# Substitutions in a minibinder against a winged helix-turn-helix regulator

The target was a winged helix-turn-helix transcriptional regulator from the Bacteroidota/Chlorobiota group, or possibly one domain of it.

Target sequence: MPVTKKQPIKKEECTQYMLPLRDALNVLSGKWKIIILLALSMKDYRFKELQGEIDGIAAKMLSKELKELEENELIKRTVYDTMPIAIVYSITPYGKSLENVIEELRKWGLKHRKRIIKPVGGVIF

Starting minibinder sequence: MEITDEEFERAERAGKVVVIDNFPLENVEKLIQEGEVILLSKDPSVVEFYDLKTGEIYLADINLQ

Predicted starting complex, target first:
């Protein structure tokens, strides 16, 4: 039997190909989730610290984004029984698995940024 | 009772929002019982409430102790 041959594309196969991408976009949607994941990949933070690290994020928006990220198990909210008690947000191993995805998005974003601010005359900063 | 994201953000820009990293759940319960605050959200880990005396909105990360 031939090892390779062209097979017809079935509707079910096309749907199965697109669904994982749709799932990823749903999980990472919004302007802040990837930025939050990047920050937490570098350090664990308490809420106010994280808000301060992410310029321009409103407290209610951060609270909502953290809740959604936690629901998808990309981050973890831990209550430490210390004096005083500390509530700390950290990235999970599952959240860290997005590291290469985030880096490729950053690289693509850099290319796109150069298209927007490309100077007349060809000199690049 | 709940406020919109836009109303919250407007209050925050006006300096009327106080963020608390660690707040005992029992303290929220006491403030509600004493009629000093109005609860704005019911998320069990992060609570929003309106302080009737100061007019400030609190967003408080709740410890369960």
């Amino acid at each position: 039997m031939p090892v390779t041959k062209k097979q017809p594309i079935k509707k079910e196969e096309c749907t199965q190909y697109m669904l994982p991408l749709r799932d990823a976009l749903n999980v990472l949607s919004g302007k802040w989730k990837i930025i939050i994941l990047l920050a937490l990949s570098m350090k664990d933070y308490r809420f106010k610290e994280l808000q301060g690290e992410i310029d321009g994020i409103a407290a209610k928006m951060l609270s909502k984004e953290l809740k959604e990220l936690e629901e998808n198990e990309l981050i973890k909210r831990t209550v430490y029984d210390t004096m005083p008690i500390a509530i700390v947000y950290s990235i999970t191993p599952y959240g860290k698995s997005l590291e290469n995805v985030i880096e490729e998005l950053r690289k693509w974003g850099l290319k796109h940024r150069k298209r927007i601010i490309k100077p007349v005359g060809g000199v690049i900063f | 009772m709940e406020i919109t994201d836009e109303e919250f953000e407007r209050a925050e820009r006006a300096g009327k929002v106080v963020v608390i990293d660690n707040f005992p759940l029992e303290n929220v319960e006491k403030l509600i019982q004493e009629g000093e605050v109005i609860l704005l959200s019911k998320d069990p880990s992060v609570v929003e409430f309106y302080d009737l005396k100061t007019g400030e909105i609190y967003l408080a990360d709740i410890n369960l102790q």

All complexes described here were modeled, and all binding outcomes are predictions rather than measurements.

## Trial 1: I62L

Binder I62, in strand 4, formed a backbone hydrogen bond to target R77. The I62L variant was predicted to bind worse, and the starting sequence remained the working design. No reliable pose emerged. Leucine has the same backbone groups, so the β-branched isoleucine may have been better at holding the strand in shape for that bond.

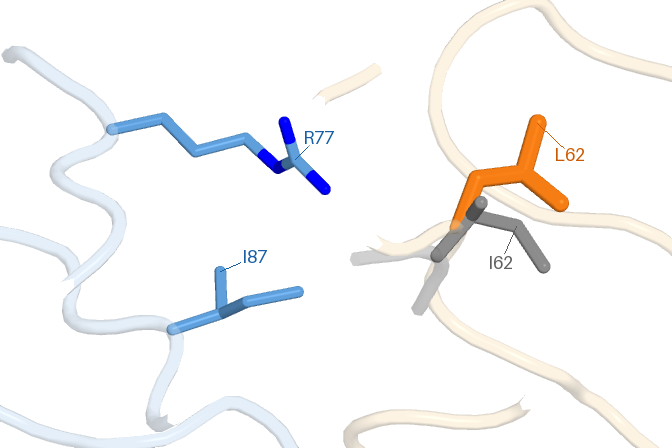
I62L near target R77 and I87, with the old side chain in gray, the new one in orange and target residues in blue. In every panel, a dashed line is a polar contact in that particular model; the description keeps to bonds found in a majority of the models.

## Trial 2: V19A+D21E+D61E

Binder V19, in strand 1, lay against target F47 and K48, while the loop residue D21 touched K48 and hydrogen-bonded to its backbone. Binder D61, in strand 4, contacted target I87, formed a salt bridge with R77, and both touched and hydrogen-bonded to Y89. Grafting V19A+D21E+D61E onto the working design loosened its predicted grip, and the set was discarded. The variant could not be placed with confidence. Lost nonpolar surface or overlong acidic side chains could each have been responsible.

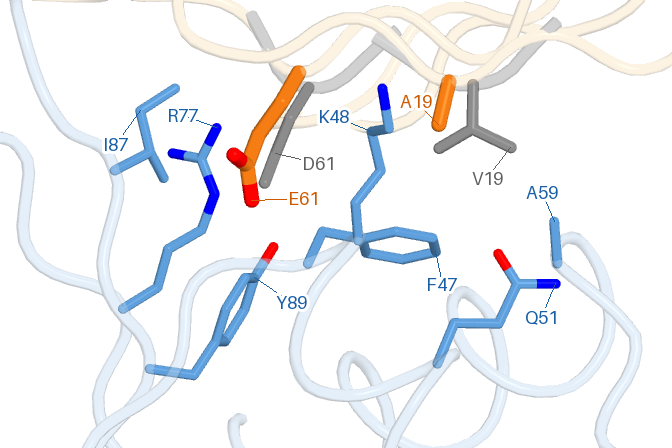
D61E and V19A, overlaid on the earlier pose, with target F47, K48, R77 and Y89.

## Trial 3: D21A

This substitution removed the binder carboxylate that met target K48. Bearing D21A, the binder was expected to bind less strongly, so aspartate was retained. Its position on the target became uncertain. An alanine side chain cannot accept a hydrogen bond, which suggested that the link to the target backbone helped anchor this loop.

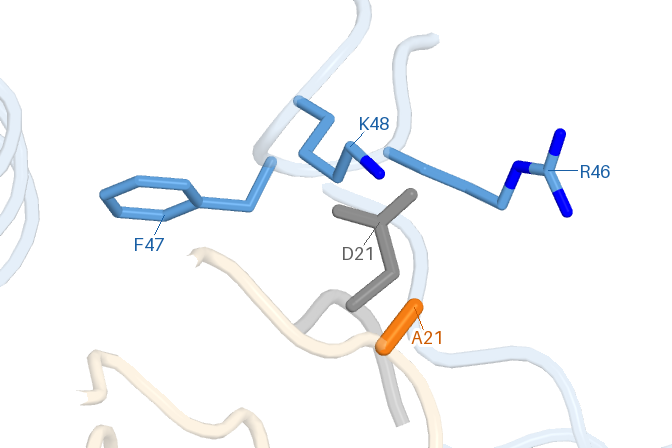
D21A, overlaid on the earlier pose, with target R46, F47 and K48.

## Trial 4: D61Y

Binder D61 sat against target I87 and linked R77 and Y89 through polar contacts. The predicted effect of D61Y was unfavorable for binding, and it was not kept. Modeling gave no dependable arrangement. Tyrosine cannot form the salt bridge, and its ring was probably too bulky for a site that suited a short acid.

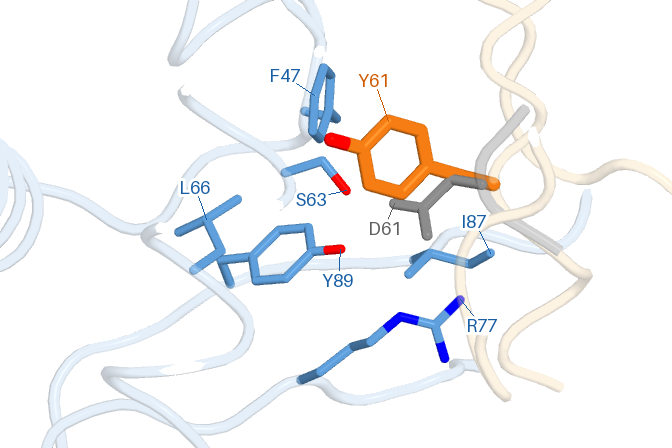
D61Y, overlaid on the earlier pose, among target residues including R77, I87 and Y89.

## Trial 5: S45E

The binder loop residue S45 hydrogen-bonded through its backbone to target R77. The S45E variant was computed to bind worse and was set aside. No convincing complex was obtained. Although glutamate might have paired with R77, target E70 was also nearby, making repulsion between the acids a plausible cause.

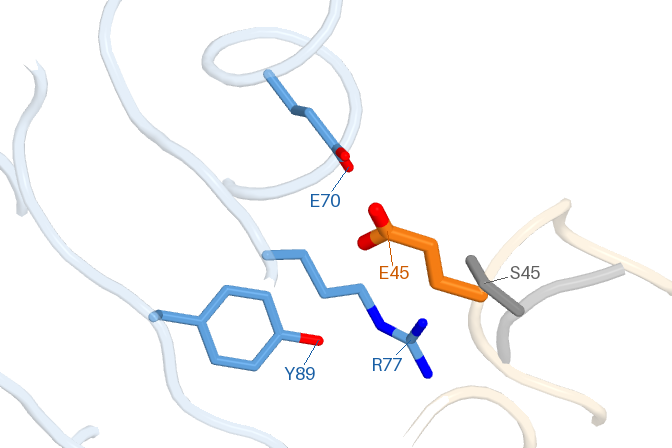
S45E, overlaid on the earlier pose, with target E70, R77 and Y89.

## Trial 6: S41K+S45Y+N63F

Binder S41, in strand 2, had no persistent target contact; S45 made its backbone bond to target R77, and the loop residue N63 touched target I85. Adding S41K+S45Y+N63F greatly improved the predicted grip, and this variant became the working design.

Binder Y45 kept the backbone bond and lay against target E70 and R77. Binder F63 spread across target V79, I85 and I87, a nonpolar patch well suited to an aromatic ring. Binder K41 came near the like-charged target K60. Elsewhere, binder D5 gained a salt bridge with target K60 and binder D21 reached target F47, while binder F8 lost target A59 and binder D43 lost its salt bridge with target K67. The added packing probably drove the gain, although this trial could not apportion credit.

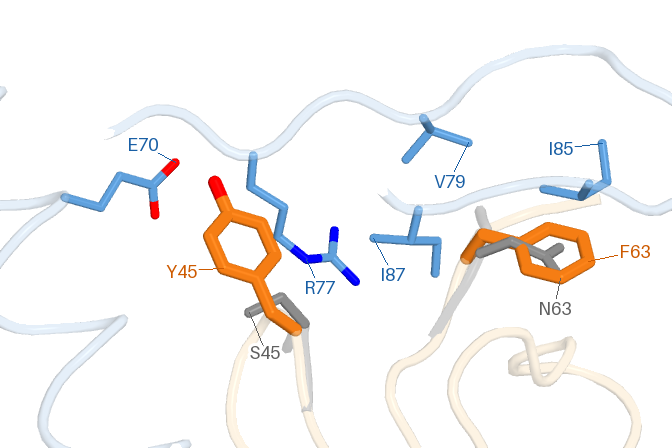
N63F and S45Y with target E70, R77, V79, I85 and I87.

## Trial 7: E9F+D21Y+N22L

Binder E9, in helix 1, rested on target A58. Binder D21 contacted target F47 and K48, and its loop neighbor N22 hydrogen-bonded to the backbone of target I85. With E9F+D21Y+N22L, the binder was predicted to bind far less strongly, and the working design stood. No pose was well supported. Larger, greasier side chains may have broken the loop's hydrogen bonds to the target backbone, though E9F could also have contributed.

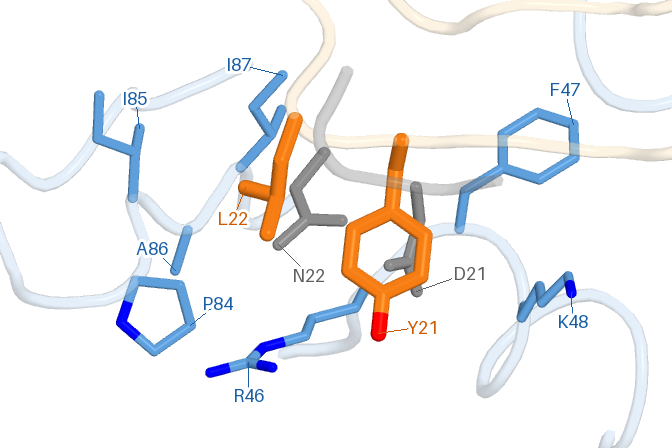
D21Y and N22L among target residues including F47, K48 and I85.

## Trial 8: Y45R

Binder Y45 lay along target E70 and R77, with its backbone bonded to the latter. The modeled effect of Y45R was roughly neutral for binding, and tyrosine stayed. Arginine preserved these contacts and added a salt bridge with target E70. A long side chain with a flat end apparently served as well as a ring, and proximity to the positive target R77 may have offset the new bridge.

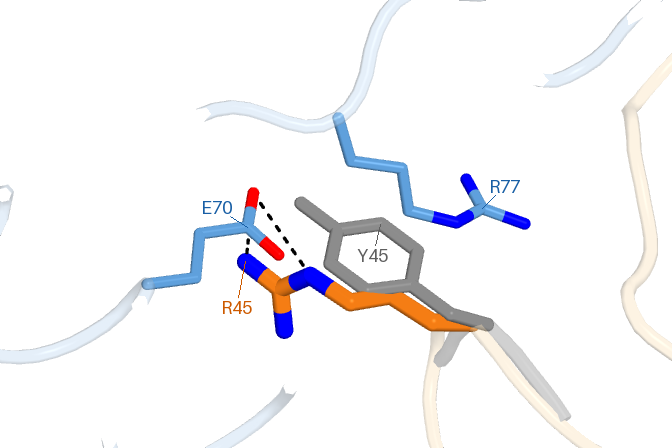
Y45R with target E70 and R77.

## Trial 9: D21N+D61E+I62F

Binder D21 bonded to the backbone of target K48, while binder D61 and I62 engaged target R77 through side chain and backbone, respectively. The D21N+D61E+I62F variant was predicted to bind much worse and was dropped. It had no trustworthy placement. Removing a charge, lengthening an acid and enlarging a strand residue could each have disturbed closely fitted polar contacts, but their effects were inseparable here.

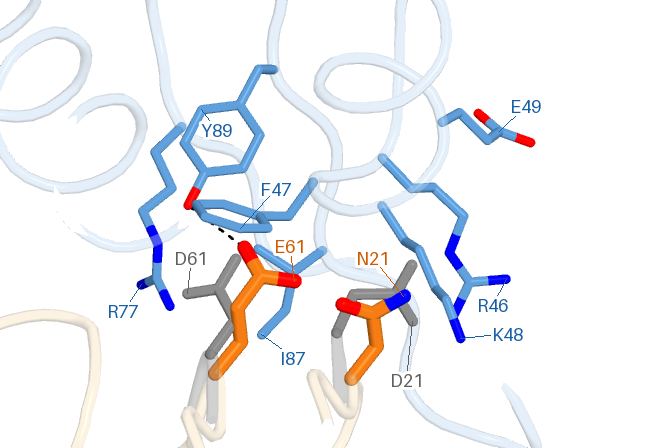
D61E and D21N among target residues including F47, K48, R77 and Y89.

## Trial 10: V19R+Y45N+E48Y

Binder V19 touched target F47 and K48, and binder Y45 touched target E70 and R77. Binder E48, in strand 3, packed and paired with target K60. Introducing V19R+Y45N+E48Y sharply loosened the computed grip, so none was carried forward. The binding mode was unresolved. Possible causes included a positive charge beside target K48, reduced packing at binder position 45 and loss of a salt bridge.

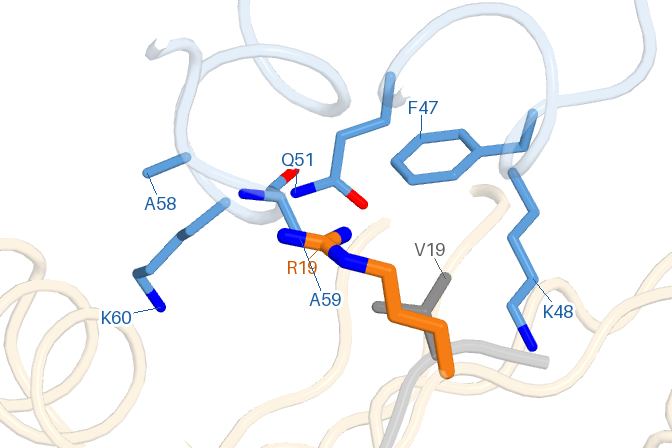
V19R, overlaid on the earlier pose, among target residues including F47, K48 and Q51.

## Trial 11: F8Y

Binder F8, in helix 1, leaned on target K60. Carrying F8Y, the binder was expected to bind less strongly, and phenylalanine was kept. Tyrosine still touched K60, but binder D5 lost its packing and salt bridge with that lysine, and binder E9 lost target A58. The added hydroxyl may have shifted how the helix sat against the target.

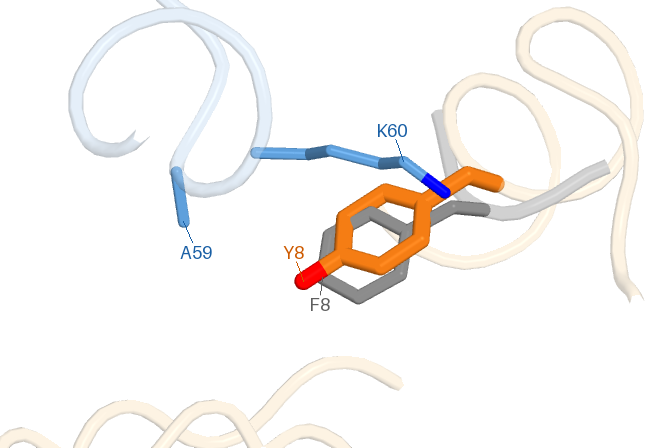
F8Y with target A59 and K60.

## Trial 12: V46F

Binder V46, in strand 3, only grazed target S63. The predicted effect of V46F was favorable for binding, and the variant became the working design. Phenylalanine packed against target F47, S63 and K67. Binder D43 regained its packing and salt bridge with target K67, although binder K41 also came near that like charge. The ring probably filled space that valine had left open, meeting both an aromatic partner and the nonpolar stem of a lysine.

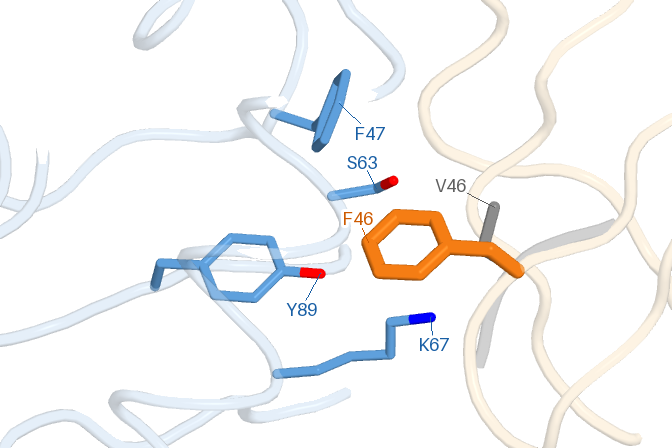
V46F with target F47, S63, K67 and Y89.

## Trial 13: F63L

Binder F63 covered target V79, I85 and I87. The F63L variant was computed to bind far worse and was rejected. Leucine kept V79 and I87 but no longer reached I85, and binder D21 lost contact with target F47. Hydrophobicity alone therefore seemed insufficient: the breadth of the ring was probably needed to span this patch, consistent with N63F having contributed in trial 6.

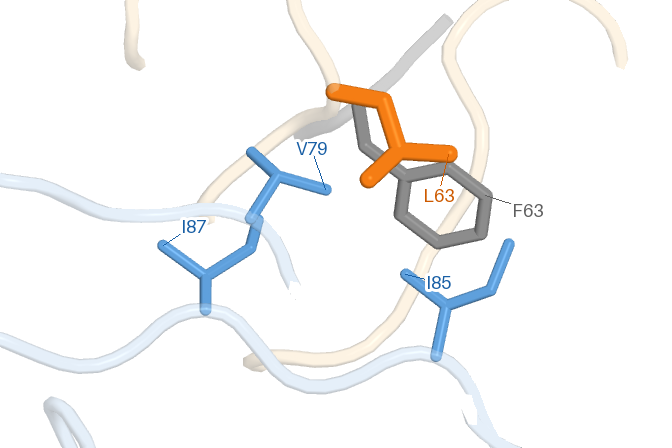
F63L with target V79, I85 and I87.

## Trial 14: D5Q+F8W+K41T

Binder D5 and F8, both in helix 1, touched target K60, with D5 also forming a salt bridge. Binder K41 lay near target K60 and K67. Grafting D5Q+F8W+K41T onto the working design weakened its predicted grip, and the set was not adopted.

Binder Q5 merely brushed target A58, K60 and M61, while W8 still met K60. Binder T41 made no lasting contact, and binder E9 lost target A58, as it had with F8Y. The lost bridge or the larger ring may have outweighed any relief of charge repulsion.

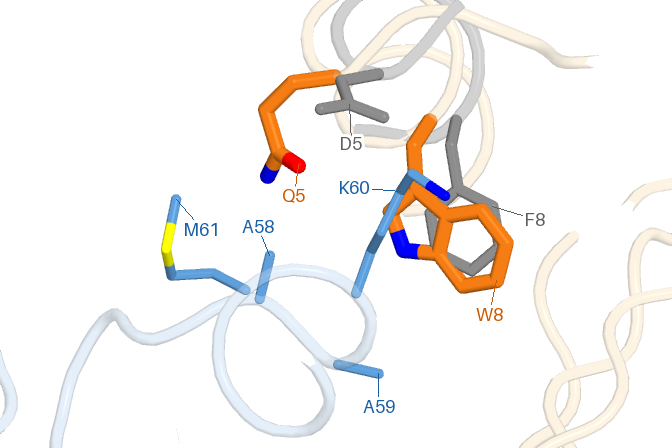
F8W and D5Q with target A58, A59, K60 and M61.

## Trial 15: I32V

Binder I32, in helix 2, had no regular contact with the target. Bearing I32V, the binder was predicted to bind with about the same strength, and the working design was unchanged. Valine likewise made no contact, so this small truncation away from the interface was presumably easy to absorb.

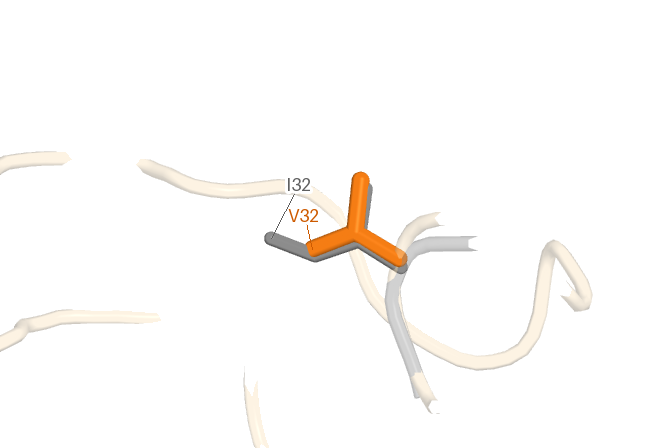
I32V, with no target residue close enough to be drawn.

## Trial 16: R10E+L25K+E48D

Binder R10, in helix 1, and L25, in helix 2, had no sustained target contacts, whereas binder E48 packed and paired with target K60. The computed effect of R10E+L25K+E48D was approximately neutral, and the set was not carried forward.

Binder E10 and K25 stayed clear of the target, and D48 kept the salt bridge without the packing. Binder D5 lost its contacts with target K60, and binder Y45 lost its backbone bond to target R77. The contacts did not explain why these losses cost so little.

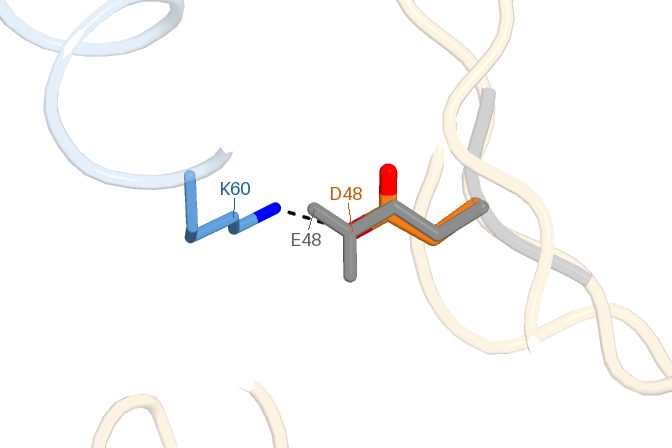
E48D with target K60.

## The final design and what the predictions favored

The best design came from trial 12. It carried S41K+S45Y+V46F+N63F, had a confidently modeled interface and was predicted to bind far better than the starting sequence.

Final sequence: MEITDEEFERAERAGKVVVIDNFPLENVEKLIQEGEVILLKKDPYFVEFYDLKTGEIYLADIFLQ

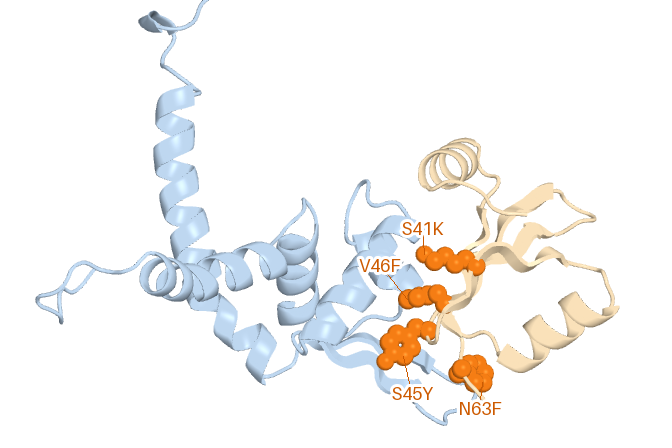
The whole final complex, with the target in pale blue, the binder in pale orange and side chains that differ from the start as orange spheres.

The predictions favored phenylalanine at binder position 63, across target V79, I85 and I87, and at binder position 46, against target F47, S63 and K67. Binder position 45 accepted tyrosine or arginine alongside target E70 and R77.

They also favored keeping short acids at binder positions 21 and 61. In the final model, binder D21 bonded to the backbone of target K48 and formed a salt bridge with target R46, while binder D61 engaged target R77 and Y89. Binder I62 and F8 were preferred to their close analogues. Acids at binder positions 5, 43 and 48 complemented target K60 and K67, although their individual value was not established. Binder V19 and N22 were changed only in combinations, and binder E12 and L59, which also contacted the target, were never varied.

The predictions argued against removing the acid at binder position 21 or 61, placing glutamate at 45, enlarging the ring at 8, or using leucine at 62 or 63.